Student: The target is a DsbA family protein from Streptomyces.

Target sequence: MNDSSSPAPSPVVLDVWCELQCPDCRTALGDLDALRERYGERLDIRLRHFPLEKHKHAFAAAQAAEEALAQGKGWEYVRAVLDRAEELDRAGEPLLVAVAGELGLDAEEFDTALVDGRHILIVDADQAEGKALKVTGTPTYVIGGERLDGGKSQEGLRTRVEEIADRLLAG

Starting binder: VKKKSREEIAEIIREFAKLWPPLTETSKGIMRANSLRMLRVYGADEPEVVKALERVFDNENIEEGVQEFLRILRR

Backbone model:
């Protein structure tokens, strides 16, 4: 009898180009929750930064999300900031640090990360890769080599993601 | 914020300079502003240090600008 145990297959990657002052990204969170529920660890949902120049705190918020990811609460942080996007527009960086503290993150390290700019290059690299992939707005999904633009309408996008994910997981 | 030495600041600035040429103009502006903020927050913002830092990002030869900045920062 052959024993053909293999390593588990790698998860399917869903890249989500996102911006933390973007209302459409906030709307997308429900779909991302549903995808996490359906696929669990078989779908790796990755935050990719695409700060829009028109939103003055978007770049700082992207850096903050990277620090939250490094501290193990990336998507929780993204949700918390998107839920308070109007407050962020008025309050700026003090809100970003306050949200980290409310989530139990190391707020002093968080504040330090924003001062020393340790995440600037990651955010820039994500934005550059998004532009090379023809991302023009947020949210934009990339999965299985297919780019799905959610900036105008998110109708049907989760279903399309599921179709692609199911196909890749079956192969 | 957690404390940083001048040598730690210098290493951050050197890393920024390595990646400067391919950055977008927006990211260059953010990196420049953040570098100046870092000097201020850590008490390294003497006028000659600030001027030297500004020249790093305006210098056609970034490496030469970085070396001059580091010399001034470390004295």
């Amino acid at each position: 009898m052959n024993d053909s145990s293999s390593p588990a297959p790698s998860p399917v990657v869903l890249d989500v180009w996102c911006e933390l002052q973007c209302p459409d990204c906030r709307t997308a969170l429900g779909d991302l929750d549903a995808l996490r529920e359906r696929y669990g660890e078989r779908l790796d949902i990755r935050l990719r930064h695409f700060p829009l120049e028109k939103h003055k705190h978007a770049f700082a918020a992207a850096q903050a999300a990277e620090e939250a990811l490094a501290q193990g609460k990336g998507w929780e942080y993204v949700r918390a900031v998107l839920d308070r996007a109007e407050e962020l527009d008025r309050a700026g960086e003090p809100l970003l640090v306050a949200v980290a503290g409310e989530l139990g993150l190391d707020a002093e390290e968080f504040d330090t990360a924003l001062v020393d700019g340790r995440h600037i290059l990651i955010v820039d690299a994500d934005q550059a890769e998004g532009k090379a992939l023809k991302v023009t707005g947020t949210p934009t999904y990339v999965i299985g080599g297919e780019r799905l633009d959610g900036g105008k309408s998110q109708e049907g996008l989760r279903t399309r993601v599921e179709e692609i994910a199911d196909r890749l997981l079956a192969g | 914020v957690k404390k940083k030495s001048r040598e730690e600041i210098a290493e951050i600035i050197r890393e920024f300079a390595k990646l400067w040429p391919p950055l977008t103009e927006t990211s260059k502006g953010i990196m420049r502003a953040n570098s100046l903020r870092m000097l201020r927050v850590y008490g390294a913002d003497e006028p000659e240090v600030v001027k030297a830092l500004e020249r790093v990002f305006d210098n056609e030869n970034i490496e030469e600008g970085v070396q001059e900045f580091l010399r001034i920062l470390r004295r």

All structures and outcomes here are computed predictions, unconfirmed by experiment.

What does the replacement P22L do to the binder?

Tutor: The calculation disfavors it. The binder's P22, in helix 1, has no steady contact with the target, and the leucine variant cannot be placed with confidence, so contacts do not explain the result. The starting design remains the template, the best design so far, on which the next variant is built.

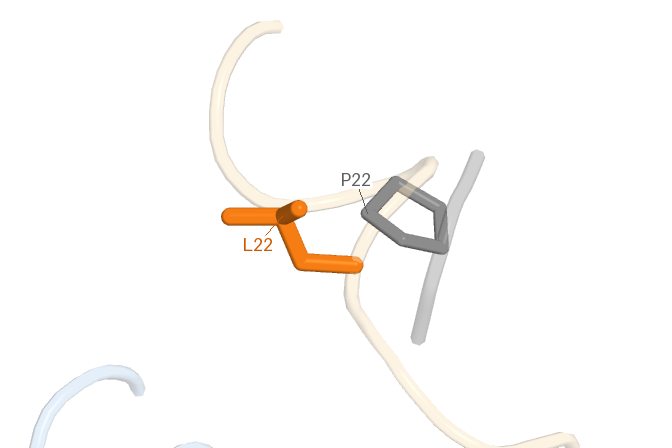
P22L is laid onto the earlier design's pose, with the old side chain gray and the new one orange; target residues, blue in close-ups, are too distant to appear. Here and below, any dashes link polar atoms that lie close in one sampled model; only those that persist from model to model count as bonds in the text.

Student: What about S27G, in helix 2?

Tutor: It is strongly favored. Serine lies against the target's D124 and hydrogen-bonds to it, while glycine bonds to it through the backbone. The binder's T24 gains backbone and side-chain hydrogen bonds to D124, and its I12 meets the target's D116, although its K2 and K4 lose some contacts. Removing the side chain probably lets the neighboring loop settle around D124. S27G joins the template.

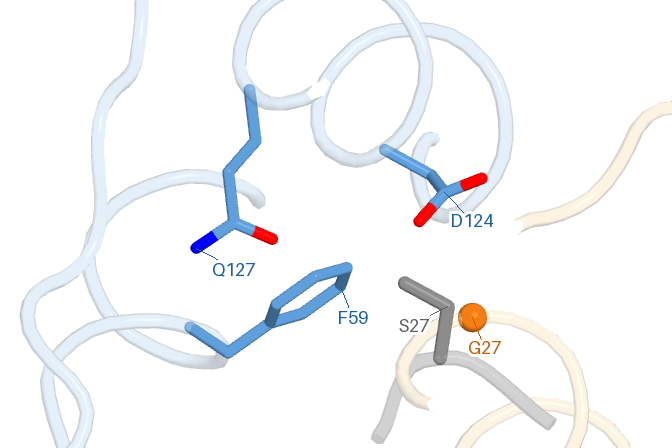
S27G is shown with the target's F59, D124 and Q127.

Student: How does T24R fare in that loop?

Tutor: The calculation strongly disfavors it. Arginine keeps the backbone bond to the target's D124, trades threonine's side-chain hydrogen bond for a salt bridge, and reaches the target's A128. Farther away, the binder's K2, K4 and N34 lose polar contacts. The long side chain may shift the binder at a cost the new salt bridge cannot repay.

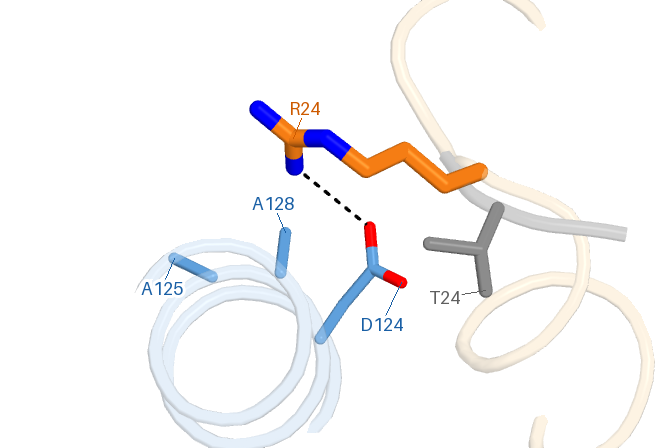
T24R appears beside the target's D124, A125 and A128.

Student: And K2N, near the binder's N terminus?

Tutor: This variant is strongly disfavored too. Lysine rests against the target's E108, pairs with its E109 and makes a backbone hydrogen bond to its T112. Asparagine offers only a hydrogen bond to T112. A long, positive side chain seems better suited to this acidic stretch of helix.

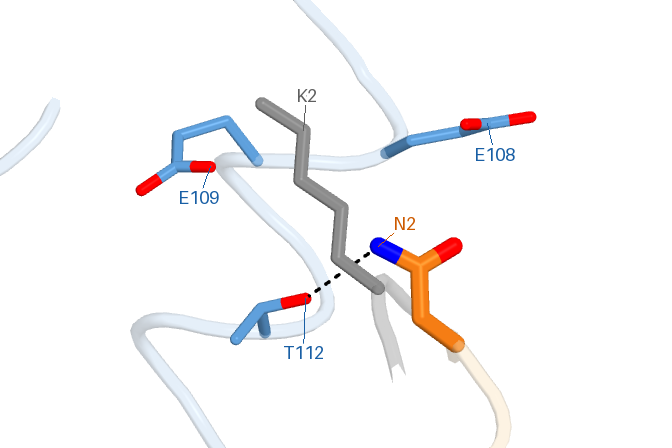
K2N is drawn with the target's E108, E109 and T112.

Student: What happens with K4L?

Tutor: It is disfavored by a wide margin. The lysine's salt bridge to the target's D116 gives way to a leucine contact with the target's T112, and the binder's N34 and V41 lose their contacts with the target's V115. A nonpolar contact apparently cannot stand in for the charge pair.

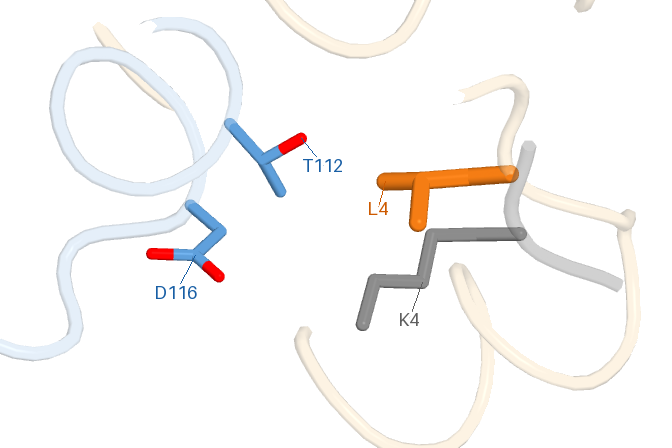
K4L is shown near the target's T112 and D116.

Student: How does G27Y compare with the template?

Tutor: The calculation disfavors it heavily. Tyrosine touches the target's F59 and D124 and hydrogen-bonds to its Q127, but the backbone bonds from binder positions 27 and 24 to D124 disappear. Glycine outranks both serine and tyrosine, which suggests that close approach matters more here than side-chain contacts.

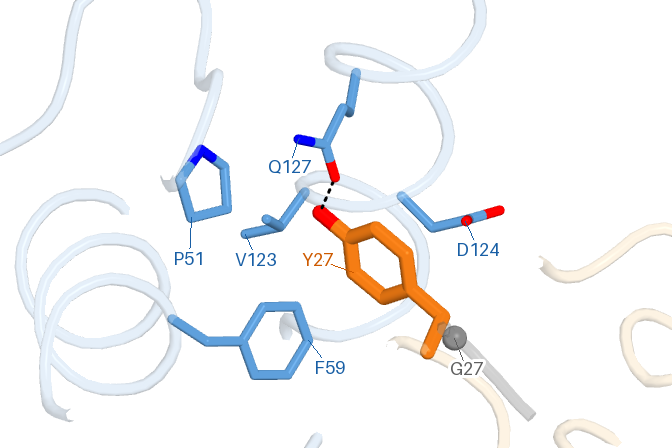
G27Y appears among the target's P51, F59, V123, D124 and Q127.

Student: What does R37Y do, farther along helix 2?

Tutor: It is strongly disfavored. Arginine forms a salt bridge with the target's E93. Tyrosine lies against the target's E93, L114 and V115 but has no charge to offer, and the binder's V1, K2 and K4 lose contacts as well. Both the missing charge and the disturbed N terminus may contribute.

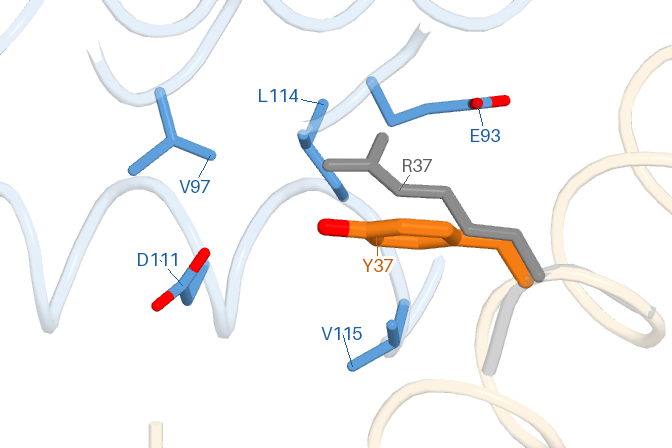
R37Y is shown with the target's E93, V97, D111, L114 and V115, with the old binder laid onto the new pose.

Student: And I30L?

Tutor: That replacement is disfavored. Isoleucine touches both F59 and I120 on the target, whereas leucine keeps only F59. The binder's T26 also picks up F59, but isoleucine's branching seems to fit this hydrophobic patch better.

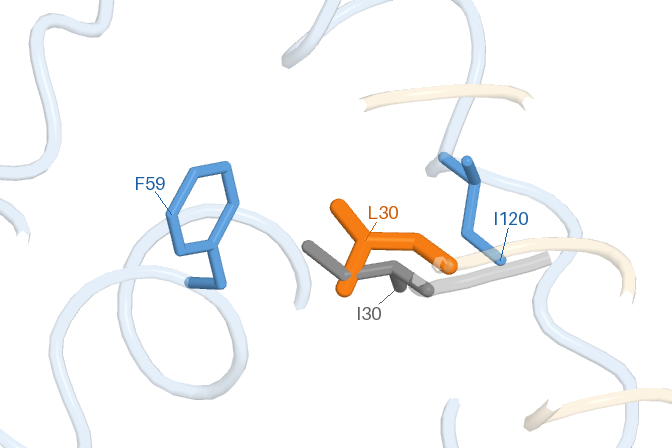
I30L is drawn beside the target's F59 and I120.

Student: What is the result for R37K?

Tutor: The calculation disfavors it, though less than tyrosine. Lysine preserves the salt bridge to the target's E93, yet the binder's K2 loses its bond to the target's T112, and its K4 and I12 lose the target's D116. Charge appears to be only part of the requirement, with arginine's reach and broad tip perhaps supplying the rest.

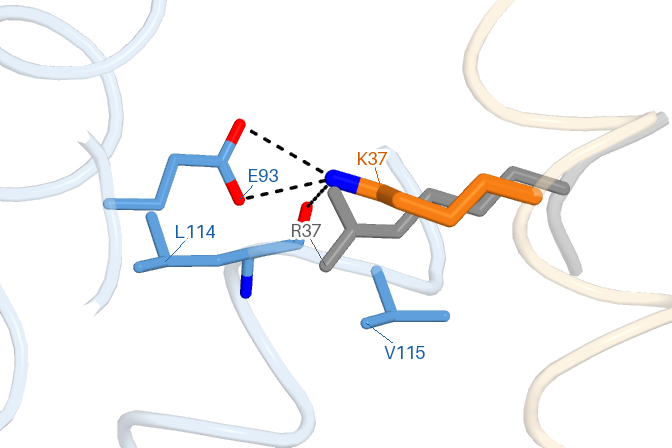
R37K appears with the target's E93, L114 and V115.

Student: How about L19Q, in helix 1?

Tutor: This one is favored. Glutamine lies against the target's L121 just as leucine does, and no other contact changes, so the contacts leave the gain unexplained. The template now carries S27G/L19Q.

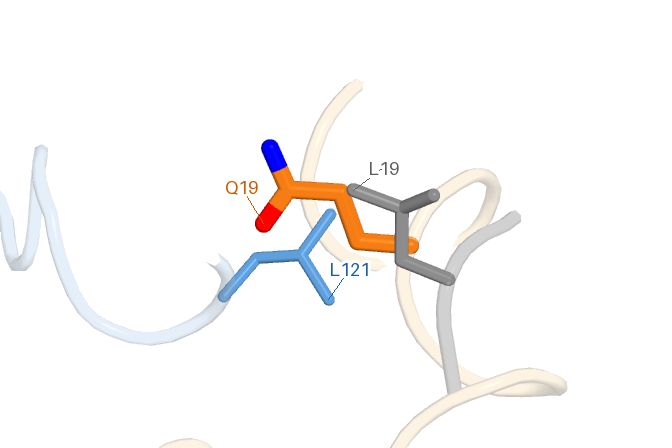
L19Q is shown next to the target's L121.

Student: What does K4S do on that template?

Tutor: It is disfavored by the calculation. The salt bridge to the target's D116 goes, and serine finds no lasting partner. The binder's V1 and K2 also lose contacts with the target's D111, E108 and E109, so the lysine may help hold the whole N-terminal loop in place.

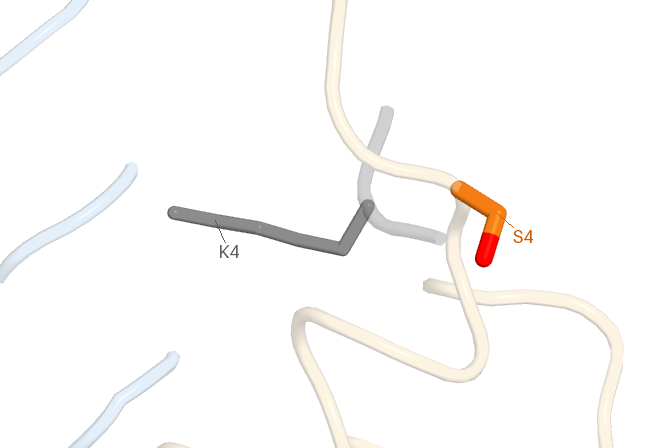
K4S is shown with the old binder laid onto the new pose and no target residue near enough to draw.

Student: What about M38F, in helix 2?

Tutor: The calculation strongly disfavors it. Methionine rests on the target's V115. Phenylalanine touches both V115 and the neighboring D116, but the binder's V1 and K2 lose contacts along the same target helix. The rigid ring probably fits less easily than a flexible chain.

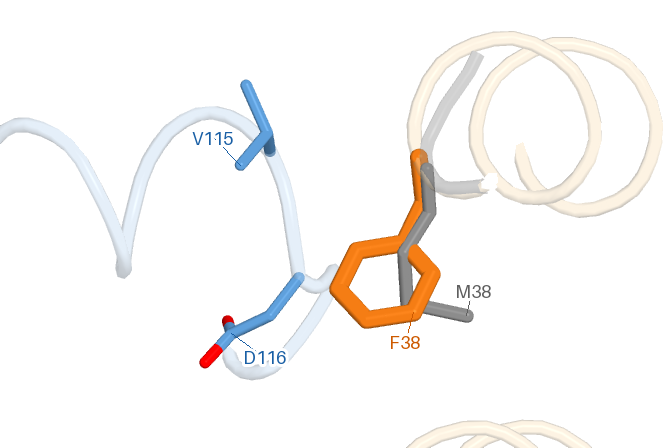
M38F is drawn with the target's V115 and D116.

Student: And M38R at the same position?

Tutor: It is also strongly disfavored. Arginine reaches the target's V115 and D116 without forming a salt bridge, while the binder's K2 loses its hold on the target's E108, E109 and T112. Flexibility alone seems insufficient when a bulky, charged group sits beside the valine.

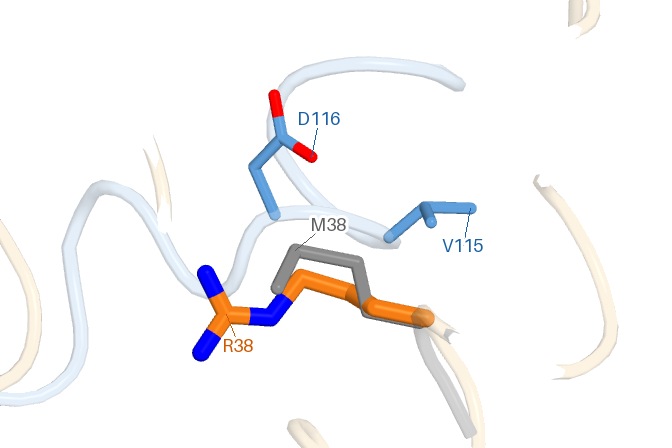
M38R appears beside the target's V115 and D116.

Student: How does K4E turn out?

Tutor: This variant is disfavored. Glutamate loses the salt bridge to the target's D116 and makes no stable contact, and the binder's V1 and K2 again shed contacts. Repulsion is possible, but serine and leucine are disfavored too, so the missing positive charge is the likelier common cause.

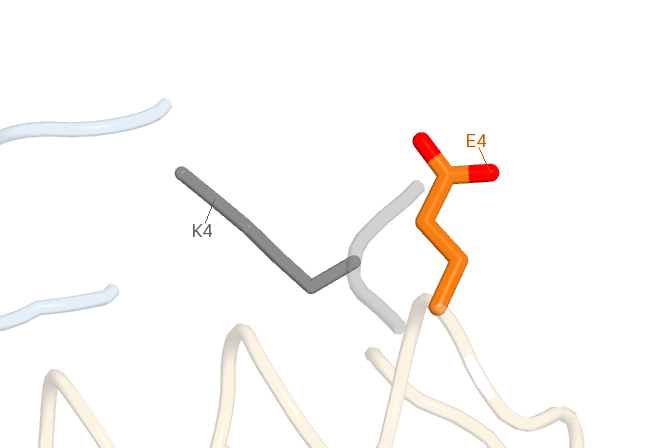
K4E is shown with the old binder superposed on the new pose and no target residue within drawing range.

Student: What does Y42N do?

Tutor: It is heavily disfavored. The tyrosine, in helix 2, leans on the target's V115 and hydrogen-bonds to its D116. Asparagine does neither, presumably because it is too short, and the binder's M38 also loses touch with V115.

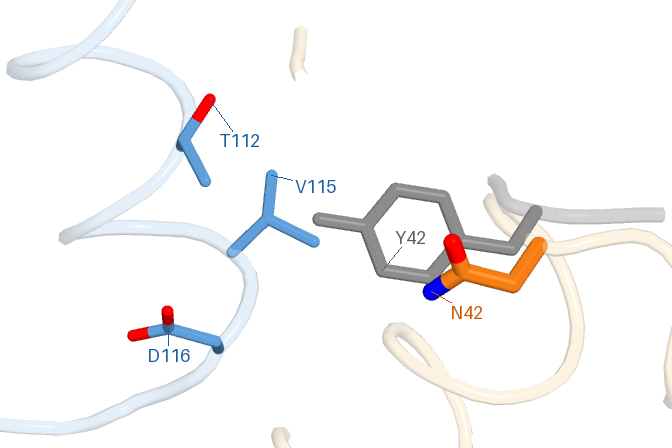
Y42N is drawn with the target's T112, V115 and D116.

Student: And Y42K?

Tutor: The calculation strongly disfavors that as well. Lysine is longer than asparagine, yet it keeps neither of tyrosine's contacts and finds no steady alternative. Together, these variants suggest that the site suits a ring for the target's V115 combined with a hydroxyl for its D116.

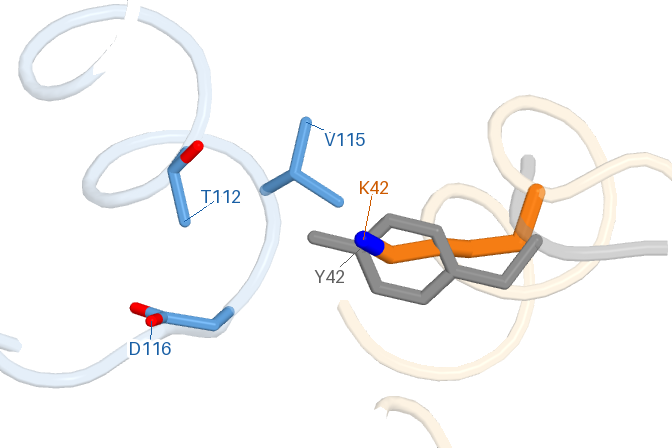
Y42K is shown near the target's T112, V115 and D116.

Student: How does M38H fare?

Tutor: It is disfavored, though less severely than phenylalanine or arginine. Histidine hydrogen-bonds to the target's D116 but gives up methionine's contact with V115, and the binder's K2 loses its bonds to the target's E109 and T112. Every replacement tried here disturbs K2, so slim, nonpolar methionine may best let this end of the interface close.

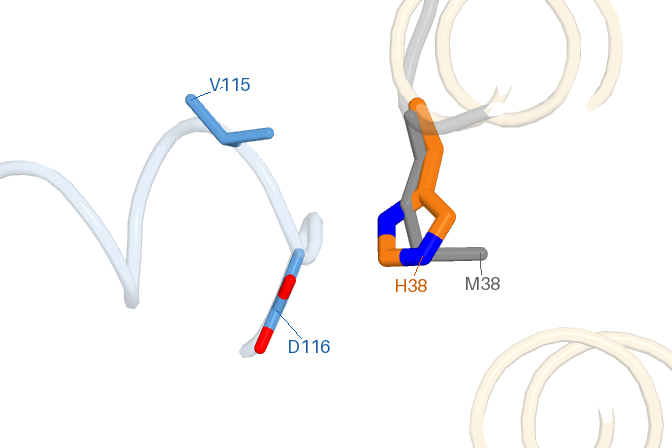
M38H appears with the target's V115 and D116.

Student: What does P22L do on the current template?

Tutor: Here the calculation favors it. Proline only grazes the target's L121 and D124, whereas leucine settles against L121, although the binder's M31 loses contact with the target's I120. The added hydrophobic contact plausibly explains the gain, and P22L is kept. The same replacement is disfavored in the starting design, so its effect depends on the background, but no variant separates the roles of S27G and L19Q in that reversal.

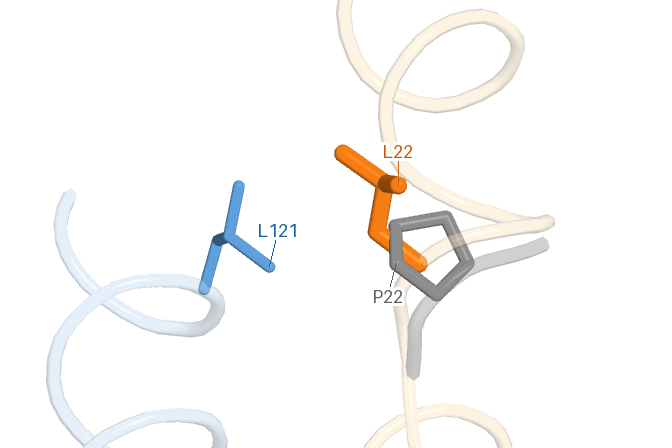
P22L is shown beside the target's L121.

Student: Which design is best overall?

Tutor: It is S27G/L19Q/P22L, which is strongly favored over the start and has a confidently predicted interface.

Its sequence is: VKKKSREEIAEIIREFAKQWPLLTETGKGIMRANSLRMLRVYGADEPEVVKALERVFDNENIEEGVQEFLRILRR

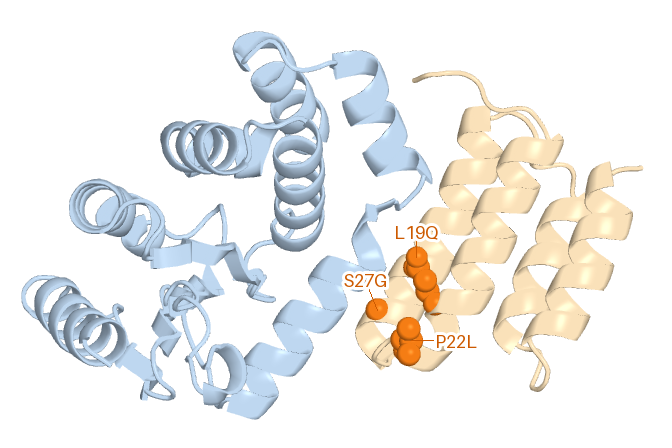
The whole final complex is shown with the target pale blue, the binder pale orange and the side chains that differ from the start as orange spheres.

Student: So what does this target want from a binder?

Tutor: Around the target's D124, the predictions favor close backbone approach, with glycine at binder position 27 and threonine at 24. Beside the target's L121 they favor glutamine at 19 and, in this background, leucine at 22. Isoleucine at 30 spans the target's F59 and I120.

At the target's V115 and D116, they favor flexible, nonpolar methionine at binder position 38 and tyrosine's ring and hydroxyl at 42. The acidic surface calls for positive partners: lysine at 2 near the target's E108 and E109, lysine at 4 for its D116, and arginine at 37 for its E93.

The predictions argue against bulk at binder positions 24 and 27, rings or arginine at 38, giving up the tyrosine at 42, and removing the positive charges at 2, 4 or 37. They also suggest judging each replacement across the whole interface, since a new local contact often comes with losses elsewhere.